A glutamate near the end of a helix was the landmark of this site, lying just before a loop that carries a leucine, a tyrosine and an aspartate. The target was a fungal protein with an aminotransferase class I/II large domain, and the binder was a nanobody. All structures and binding outcomes here were computed, and none was tested by experiment.

Target: MLVLNSPHNPVGKVFSTDELSAIGKLCVKHNTIIIADDVYGSLTYVPAKRMATLSPEIWNLTLTVGSAGKTSYATGWRIGFLIGPGHLIKYVAAAHMRICYSSLSPLQEACASGYQLAQEMGFWDKSREEMQGKINRFVQVLEELGLLYTDPQGGYFVLVKFSRLKFPKGYEFLSSVASRPRDFKLSWFLITELGLAAIPPSEFYLPENSHVAENFLRFAICKDDSVLEDAKERLRGLKKYLG

Starting nanobody: QVQLVESGGGLVQAGDSLRLSCAASGRGAGIYPMGWFRQALGKEREFVAVIGRMGLLSYYTDSVKGRFTISRDNAKNTVYLQMNSLKPEDTAVYYCARTRGVSDDPDEQLRLVDYWGQGTQVTVSS

The predicted pose of the binder on its target:
């Protein structure tokens, strides 16, 4: 079984058609089931294809996972969906009945109507444009501070490099943090001293490769403009710690 | 499809100045980190300069630092490379590129490119 995440959390990579085709051919050759995590699929800023659309053979092996709550601003709605061939859907439907007992048919119908209306109103293009604007406002302060960053091809995560950040002499971390890689110390420092929440990315890597990420933090940009402006001002407080 | 169109290349003499422009257009065009790369005849493509989305962060390869300036006008979605005190060694095809971030490592910056322009020739005669 293969789990494919595009746009990638936390890197923001979107796989090209050639990359997806190469993966799909290997999965067909080895009869490997593909779980395509498409939760951020409407927030792509480069040309993107869905794995299941590449060929009938790939479609027959692929379950595509989506979320209505994350893509439609229906924050109280806990509606996920699966798209795939019937022979795979039957196994998921049986497991779903065991785990979740409530039918949300009125919400499912409202969500389906909401997707149709969103397409007709150009909602997805507006949502992408709005998110690009938020990224622009956020990276402005990073550039002012001379902080290196990754720019996502999709989704709403920005990785920021904090190699230049120097902790004050004798700074005490919580004991559970002090034993962790530097990105955990960075995350603790930012929330404690600046009130900024950012996620240490090193646990997304295999243990032998986690050092690649230890100077980075992941920021989520899907916030109200007032929250983003507050975050920008708090980030300026880093200047005195940058060497 | 995103299109990057370079202009402003040409033949000049050593000591002269040129200004290259790169306009981004087409579906999916927006404000992104941008860079300039160059490829001399028979050589590998090399990093020249990179600029962040907002134009407040830039890096240069050592051989052009102090002579070249990267800048941008986001209202026109255009990036510029002002090249002063040109040398024959600056002779190359210059490529505009859109990148997935800003790095101070030339090899890493090359790996971050997701779109290339067609290139414009700059020739500096002695």
């Amino acid at each position: 079984m293969l789990v494919l995440n595009s746009p990638h959390n936390p890197v923001g990579k979107v796989f090209s058609t050639d990359e997806l085709s190469a993966i799909g051919k290997l999965c067909v050759k080895h009869n490997t089931i593909i779980i395509a995590d498409d939760v951020y699929g409407s927030l792509t800023y480069v040309p993107a294809k869905r794995m299941a659309t590449l060929s009938p053979e790939i479609w027959n092996l692929t379950l595509t996972v989506g979320s209505a709550g994350k893509t439609s601003y229906a924050t109280g709605w806990r509606i996920g969906f699966l798209i795939g061939p019937g022979h795979l859907i039957k196994y998921v439907a049986a497991a779903h009945m065991r785990i979740c007992y409530s039918s949300l048919s009125p919400l499912q119908e409202a969500c389906a109507s909401g997707y149709q209306l969103a397409q007709e109103m150009g909602f997805w293009d507006k949502s992408r444009e709005e998110m690009q604007g938020k990224i622009n406002r956020f990276v402005q302060v990073l550039e002012e501070l001379g902080l290196l960053y990754t720019d996502p091809q999709g989704g709403y995560f920005v990785l920021v490099k904090f190699s230049r950040l120097k902790f004050p002499k004798g700074y005490e971390f919580l004991s559970s943090v002090a034993s962790r890689p530097r990105d955990f110390k960075l995350s603790w420092f930012l929330i404690t001293e600046l009130g900024l929440a950012a996620i240490p990315p090193s646990e997304f890597y295999l243990p032998e490769n986690s050092h690649v990420a230890e100077n980075f933090l992941r920021f989520a940009i899907c916030k109200d403009d007032s929250v983003l402006e507050d975050a920008k001002e708090r980030l300026r407080g880093l200047k005195k710690y940058l060497g | 499809q995103v299109q990057l169109v370079e202009s402003g290349g040409g033949l000049v003499q050593a000591g002269d100045s040129l200004r290259l422009s790169c306009a981004a257009s087409g579906r999916g065009a927006g404000i992104y980190p941008m860079g300039w790369f160059r490829q001399a005849l028979g050589k590998e493509r090399e990093f020249v300069a990179v600029i962040g989305r907002m134009g407040l962060l830039s890096y240069y390869t050592d051989s052009v630092k102090g002579r070249f300036t990267i800048s941008r006008d986001n209202a026109k979605n255009t990036v510029y490379l002002q090249m002063n005190s040109l040398k024959p060694e600056d002779t190359a095809v210059y490529y505009c590129a859109r990148t997935r971030g800003v790095s101070d490592d030339p090899d890493e910056q090359l790996r971050l490119v997701d779109y290339w322009g067609q290139g414009t020739q700059v020739t500096v005669s002695s």

Residues are numbered sequentially along each chain, not by an antibody scheme. In the starting model, the backbone of the binder's CDR2 hydrogen-bonded to that glutamate, target E143. Binder R53 reached from the helix to target D151, while CDR1 and CDR3 met the target loop from Y149 to Q153. Every replacement was made in the binder, and each variant was compared with the reference, the best design up to that point.

R53Y/L57F, both in CDR2, was predicted to impair binding severely. R53 had hydrogen-bonded to target Q132 and N136 and formed a salt bridge with D151, while L57 had rested against target E143 and G146. The variant could not be placed reliably, so neither ring's effect could be traced.

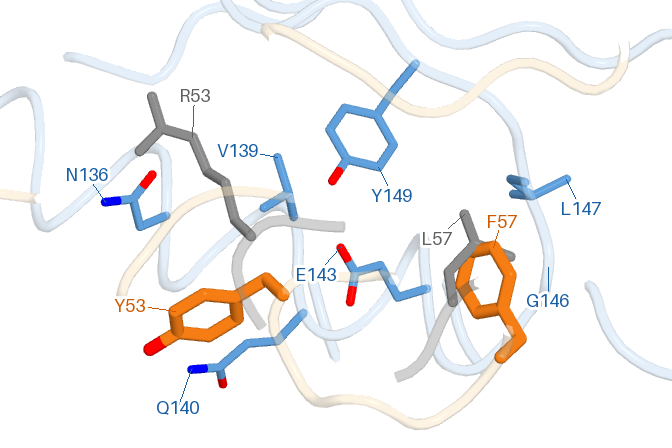
R53Y/L57F near target N136, V139, E143 and G146, with old side chains gray, new ones orange and target residues blue. Only one of the repeated predictions is pictured each time, with dashes for its possible hydrogen bonds; the text goes by what most predictions agree on, which may be fewer bonds.

R53V/M54R was strongly disfavored by the calculation. Valine lacks arginine's reach and charge, and M54 had lain along the target helix at N136, V139, Q140 and E143. Moving the positive charge one position along evidently did not compensate, though no trustworthy complex emerged to show why.

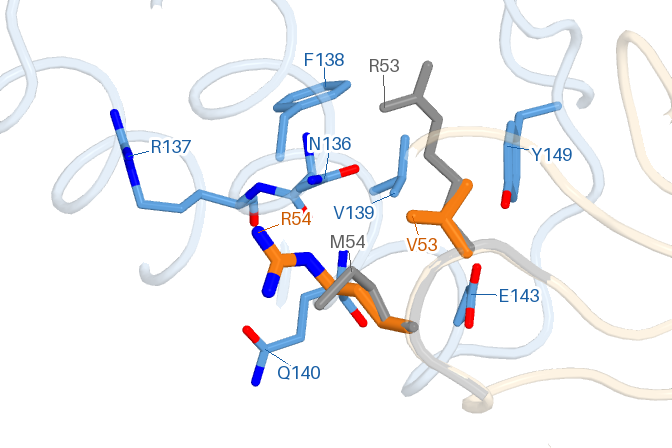
R53V/M54R, laid onto the earlier design's pose, near target N136, V139, Q140 and E143.

With G52S/G55L/L57Y, predicted binding was sharply reduced. G52 had only grazed the target, but the backbone of G55 had bonded to target E143. Glycine permits tight turns, so larger residues may have distorted CDR2; the binding geometry was too uncertain to confirm this.

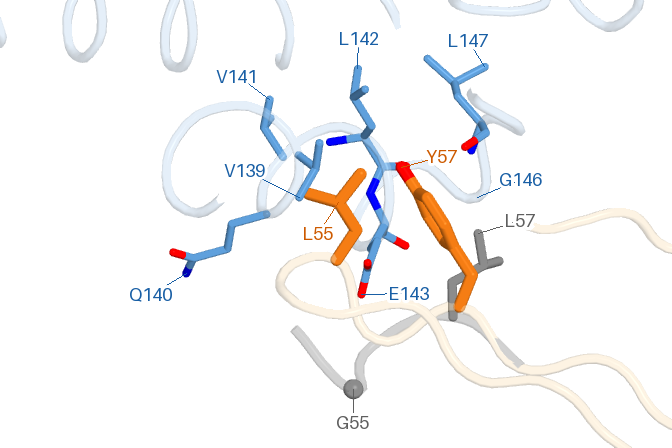
G55L and L57Y, laid onto the earlier design's pose, near target Q140, E143 and G146.

I31L/R53S/D114P came out ahead in the prediction and became the reference. S53 gave up the arginine's network but hydrogen-bonded to target E143 through both side chain and backbone. In CDR1, L31 gained a backbone bond to target N136, while P114 in CDR3 made no lasting contact. The binder settled differently, bringing its L57 against target L148 and Y149 and its D104 into a salt bridge with target K161. No single replacement could be credited.

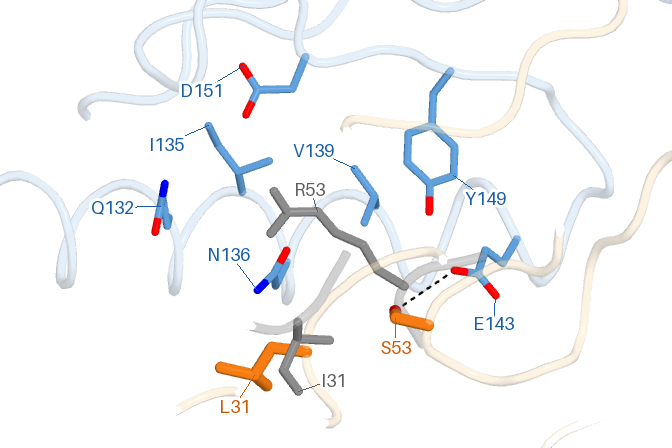
R53S and I31L near target Q132, N136, E143 and D151.

P33I/S53R was predicted to improve binding further and was carried forward. The binder moved again, and R53 recovered its bonds to target Q132 and N136, its contact with I135 and V139, and its salt bridge with D151. In CDR1, I33 lay against target Y149 and D151 and made a backbone hydrogen bond to D151. Proline has no amide hydrogen to donate, which plausibly explains why that bond had been absent.

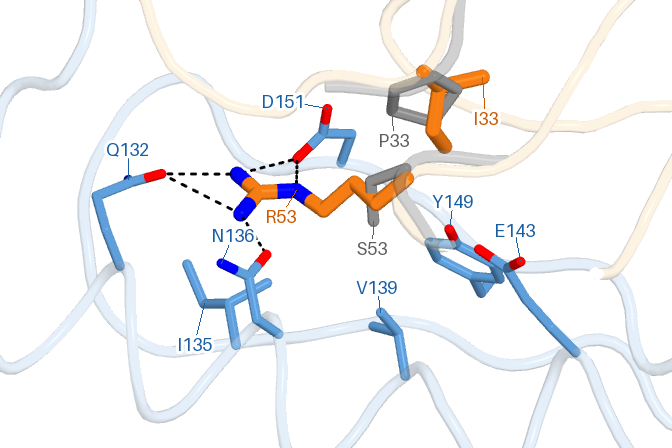
S53R and P33I near target N136, Y149 and D151, with the old binder laid onto the new pose.

I33Y/L56N fell far behind in the prediction. Y33 kept the isoleucine's contacts and added a bond to the backbone of target Y149, and N56 met target E143 much as leucine had. However, binder V102 lost its backbone pairing with Y149, and binder D104 left target L148. The larger ring may have displaced CDR3, so that a new bond came at the cost of an existing one.

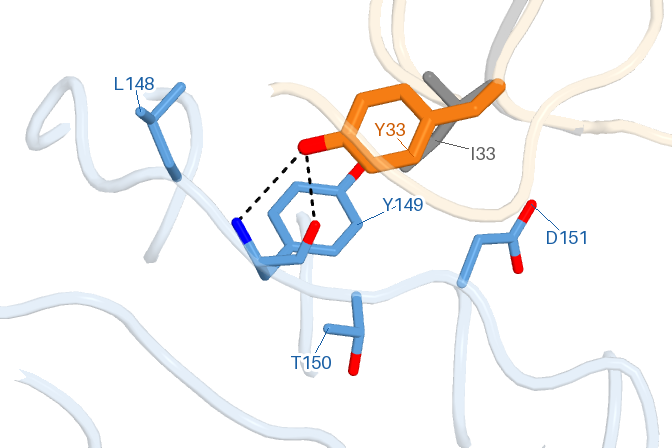
I33Y beside target L148, Y149, T150 and D151.

G52H/Y59S, both in CDR2, was predicted to diminish binding greatly. H52 pressed against target E143 and Y149, where glycine had left room, and S59 lost the tyrosine's contact with target L148. Binder L57 lost its backbone bond to E143, and CDR3 loosened at V102 and D104. Crowding at one position and a gap at the other could both have contributed.

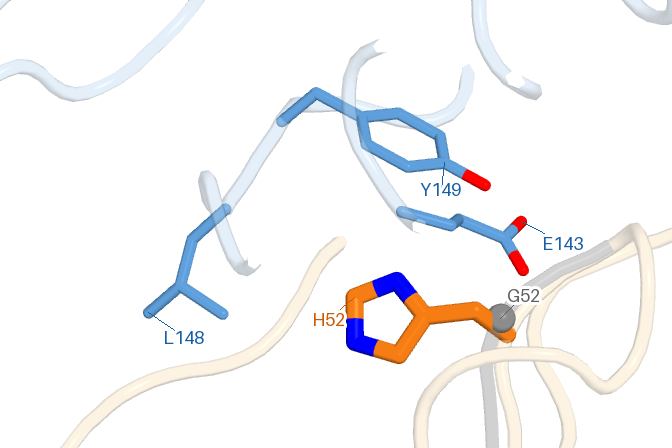
G52H beside target E143, L148 and Y149.

For Y32L/L57F, predicted binding was much reduced. Position 32 in CDR1 touched the target only lightly with either residue. F57 stayed against target E143 and G146 and reached L148, but lacked the leucine's backbone bond to E143. That loss may have mattered, although such modest changes did not fully explain so large a drop.

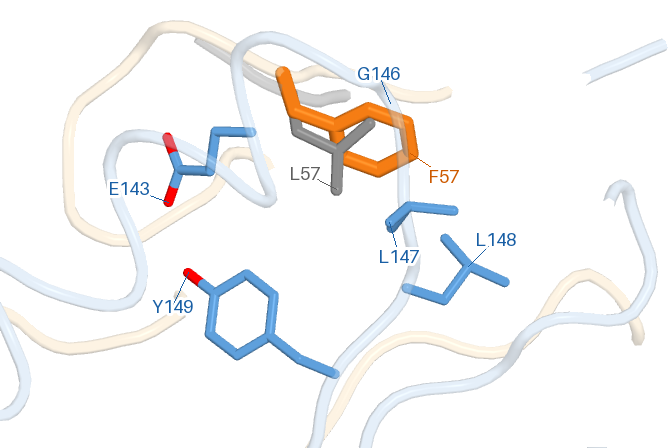
L57F near target E143, G146 and L148.

The calculation heavily disfavored R53P/V102T, and gave no dependable placement for it. Proline removed both the arginine side chain and a backbone donor from CDR2. Threonine put a hydroxyl where V102, in CDR3, had made a nonpolar contact with target L148. Either change could have weakened the modelled interface.

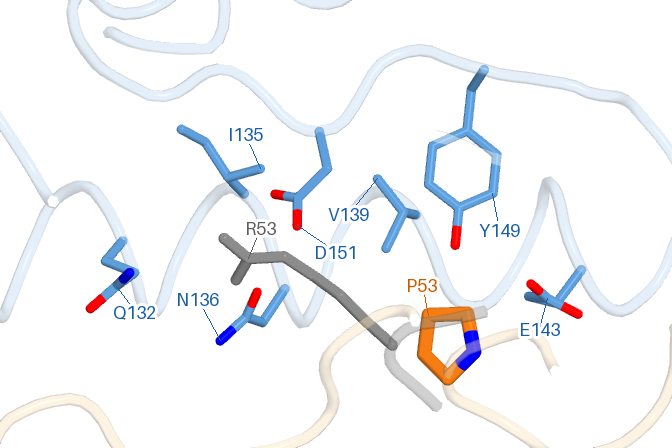
R53P near target Q132, N136, E143 and D151.

R53T/R100N was predicted to impair binding markedly. T53 kept the backbone bonds to target E143 and Y149 but none of the arginine's side-chain contacts. N100, in CDR3, preserved the backbone pairing with target D151 and removed a positive charge near target K13. Binder R98 took up a salt bridge with D151, yet I33 and L57 lost backbone bonds, suggesting that supplying the charge from elsewhere was not enough.

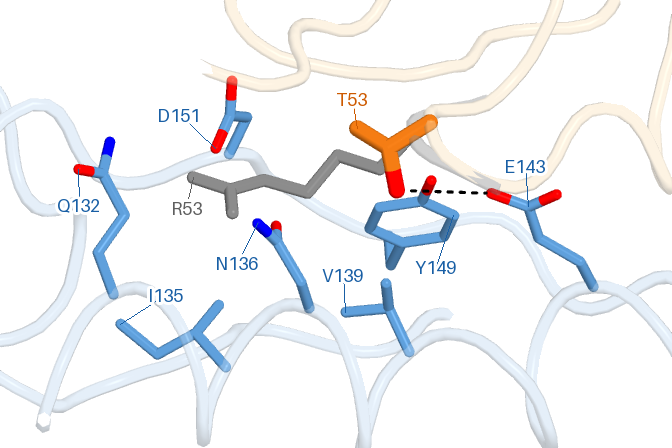
R53T near target N136, E143, Y149 and D151.

R53F/Y115F came out far behind in the prediction. Position 115 had no persistent target contact before or after, which pointed toward position 53 as the likelier cause. F53 retained only a backbone bond to target E143, and its ring could not replace the polar bonds to Q132, N136 and D151. Binder I33 and L57 again lost their backbone bonds.

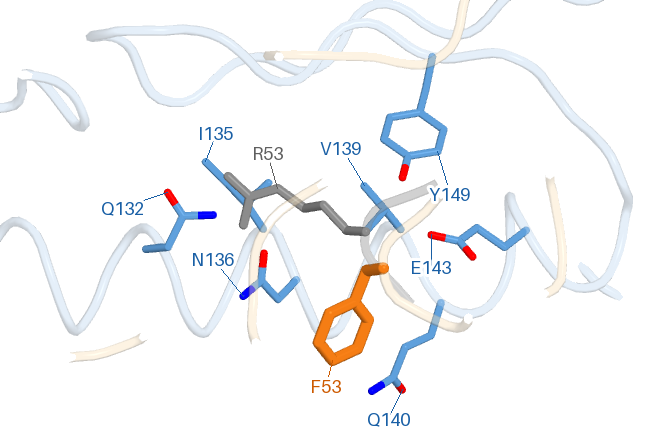
R53F near target Q132, N136, V139 and E143.

Predicted binding dropped steeply with L31F/R53K/L57A. Lysine kept the salt bridge with target D151 and the bond to N136, but missed Q132 and I135. F31 gained contact with target N136, while A57 lost G146 and the backbone bond to E143. Binder I33 also lost its bond to D151. Arginine's broad, flat tip probably spanned this site better than lysine's single amine, though the other replacements clouded the comparison.

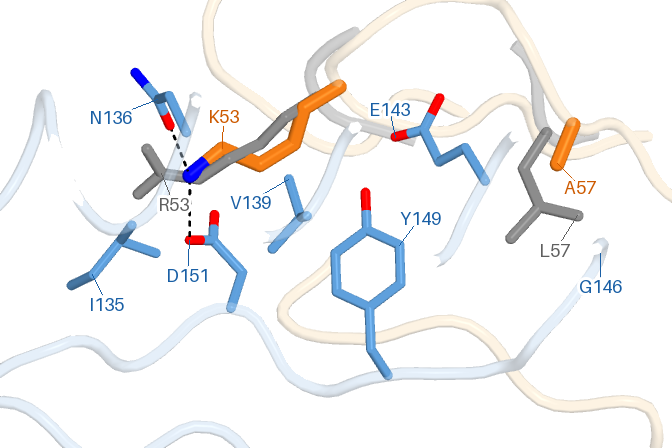
R53K and L57A near target N136, E143, G146 and D151.

R53H/R100L was predicted to diminish binding by a wide margin. H53 touched target V139 and Y149 and kept its backbone bonds, but made no side-chain bond to Q132, N136 or D151. L100 held the same backbone pairing with target D151 as arginine had. As with threonine at 53, binder R98 bridged to D151 while I33 and L57 lost backbone bonds.

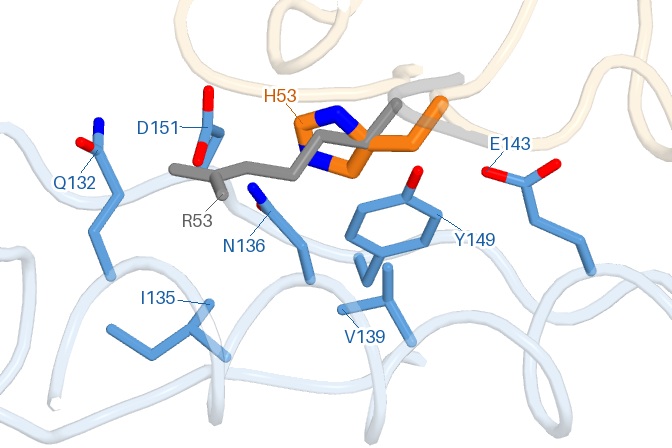
R53H near target N136, V139, Y149 and D151.

G55D/D104S was also strongly disfavored by the calculation. D55 kept its backbone bond to target E143, but placed an acid near an acid, and binder L57 lost its own bond to that glutamate. S104, in CDR3, gave up both the contact with target L148 and the salt bridge with K161. Repulsion and lost attraction were both plausible causes.

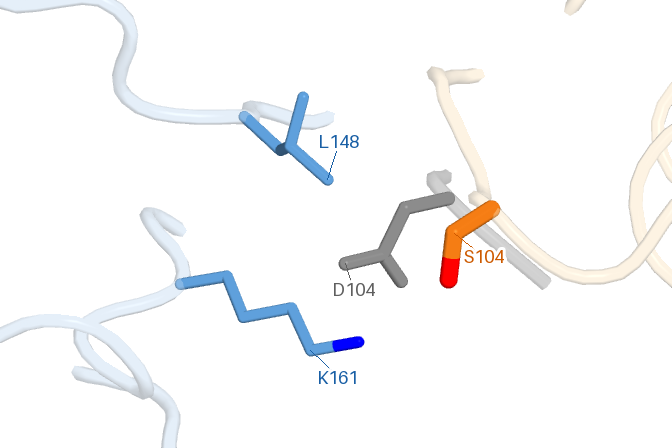
D104S near target L148 and K161.

L31I/Y32R was predicted to boost binding and became the reference. Position 31 returned to its starting residue and still only brushed target Q132 and N136. Where tyrosine had made little contact, R32 formed a salt bridge with target D151 and hydrogen-bonded to the backbone of D151 and P152. The arginine was the likelier source of the gain, since its charged tip suits both a carboxylate and backbone carbonyls.

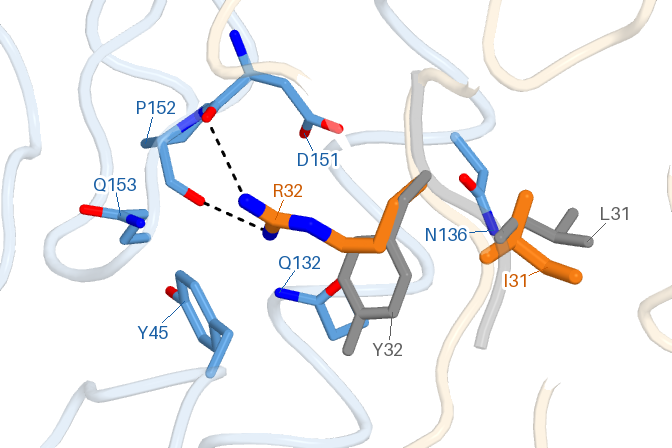
Y32R and L31I near target Q132, N136, D151 and P152.

With L57H/G101L, predicted binding was greatly reduced. H57 remained against target E143 and G146 but lost the backbone bond to E143. In CDR3, L101 gained contact with target Y149 and T150, while binder V102 lost its pairing with Y149 and D104 left target L148. The added bulk may have pushed CDR3 out of register.

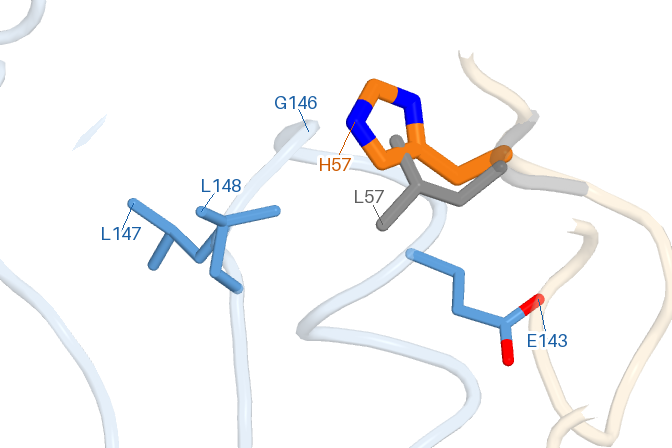
L57H near target E143, G146 and L148.

The best design overall was the L31I/Y32R variant, which differed from the start by Y32R/P33I/D114P. It came out far ahead of the start in the prediction, with a confidently modelled interface.

Final nanobody: QVQLVESGGGLVQAGDSLRLSCAASGRGAGIRIMGWFRQALGKEREFVAVIGRMGLLSYYTDSVKGRFTISRDNAKNTVYLQMNSLKPEDTAVYYCARTRGVSDDPDEQLRLVPYWGQGTQVTVSS

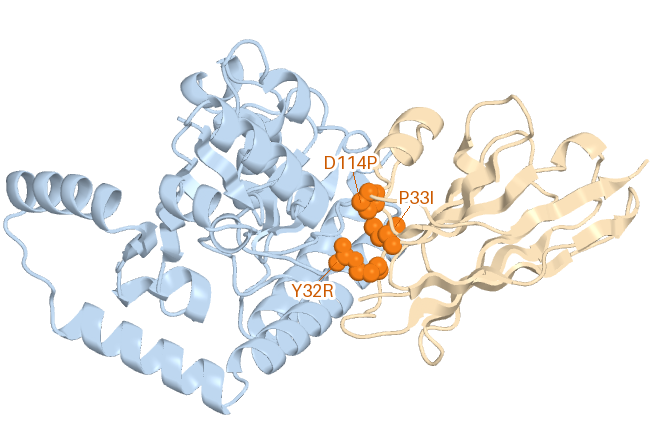
The final complex, with the target pale blue, the binder pale orange and side chains that differ from the start as orange spheres.

For this target, the predictions favored arginines at binder positions 32 and 53, converging on target D151, with R53 also spanning the helix from Q132 to V139. Serine at 53 appeared in one improved variant, in a different pose, but that design was overtaken when arginine returned alongside I33. The favored CDR2 offered backbone bonds to target E143 from positions 53 to 57, with glycines at 52 and 55, methionine at 54 and leucines at 56 and 57. Along the target loop, the preferred design had I33 against Y149, Y59, V102 and D104 against L148, and the backbone of R100 and V102 paired with D151 and Y149.

The calculation disfavored variants with rings at 53 or 57, tyrosine at 33, side chains in place of the glycines at 52, 55 and 101, or an acid beside target E143. Because replacements always came in groups, each of these warnings remains an inference. Across the series, extra side-chain contact was usually a poor trade, in the predictions, for a lost backbone hydrogen bond.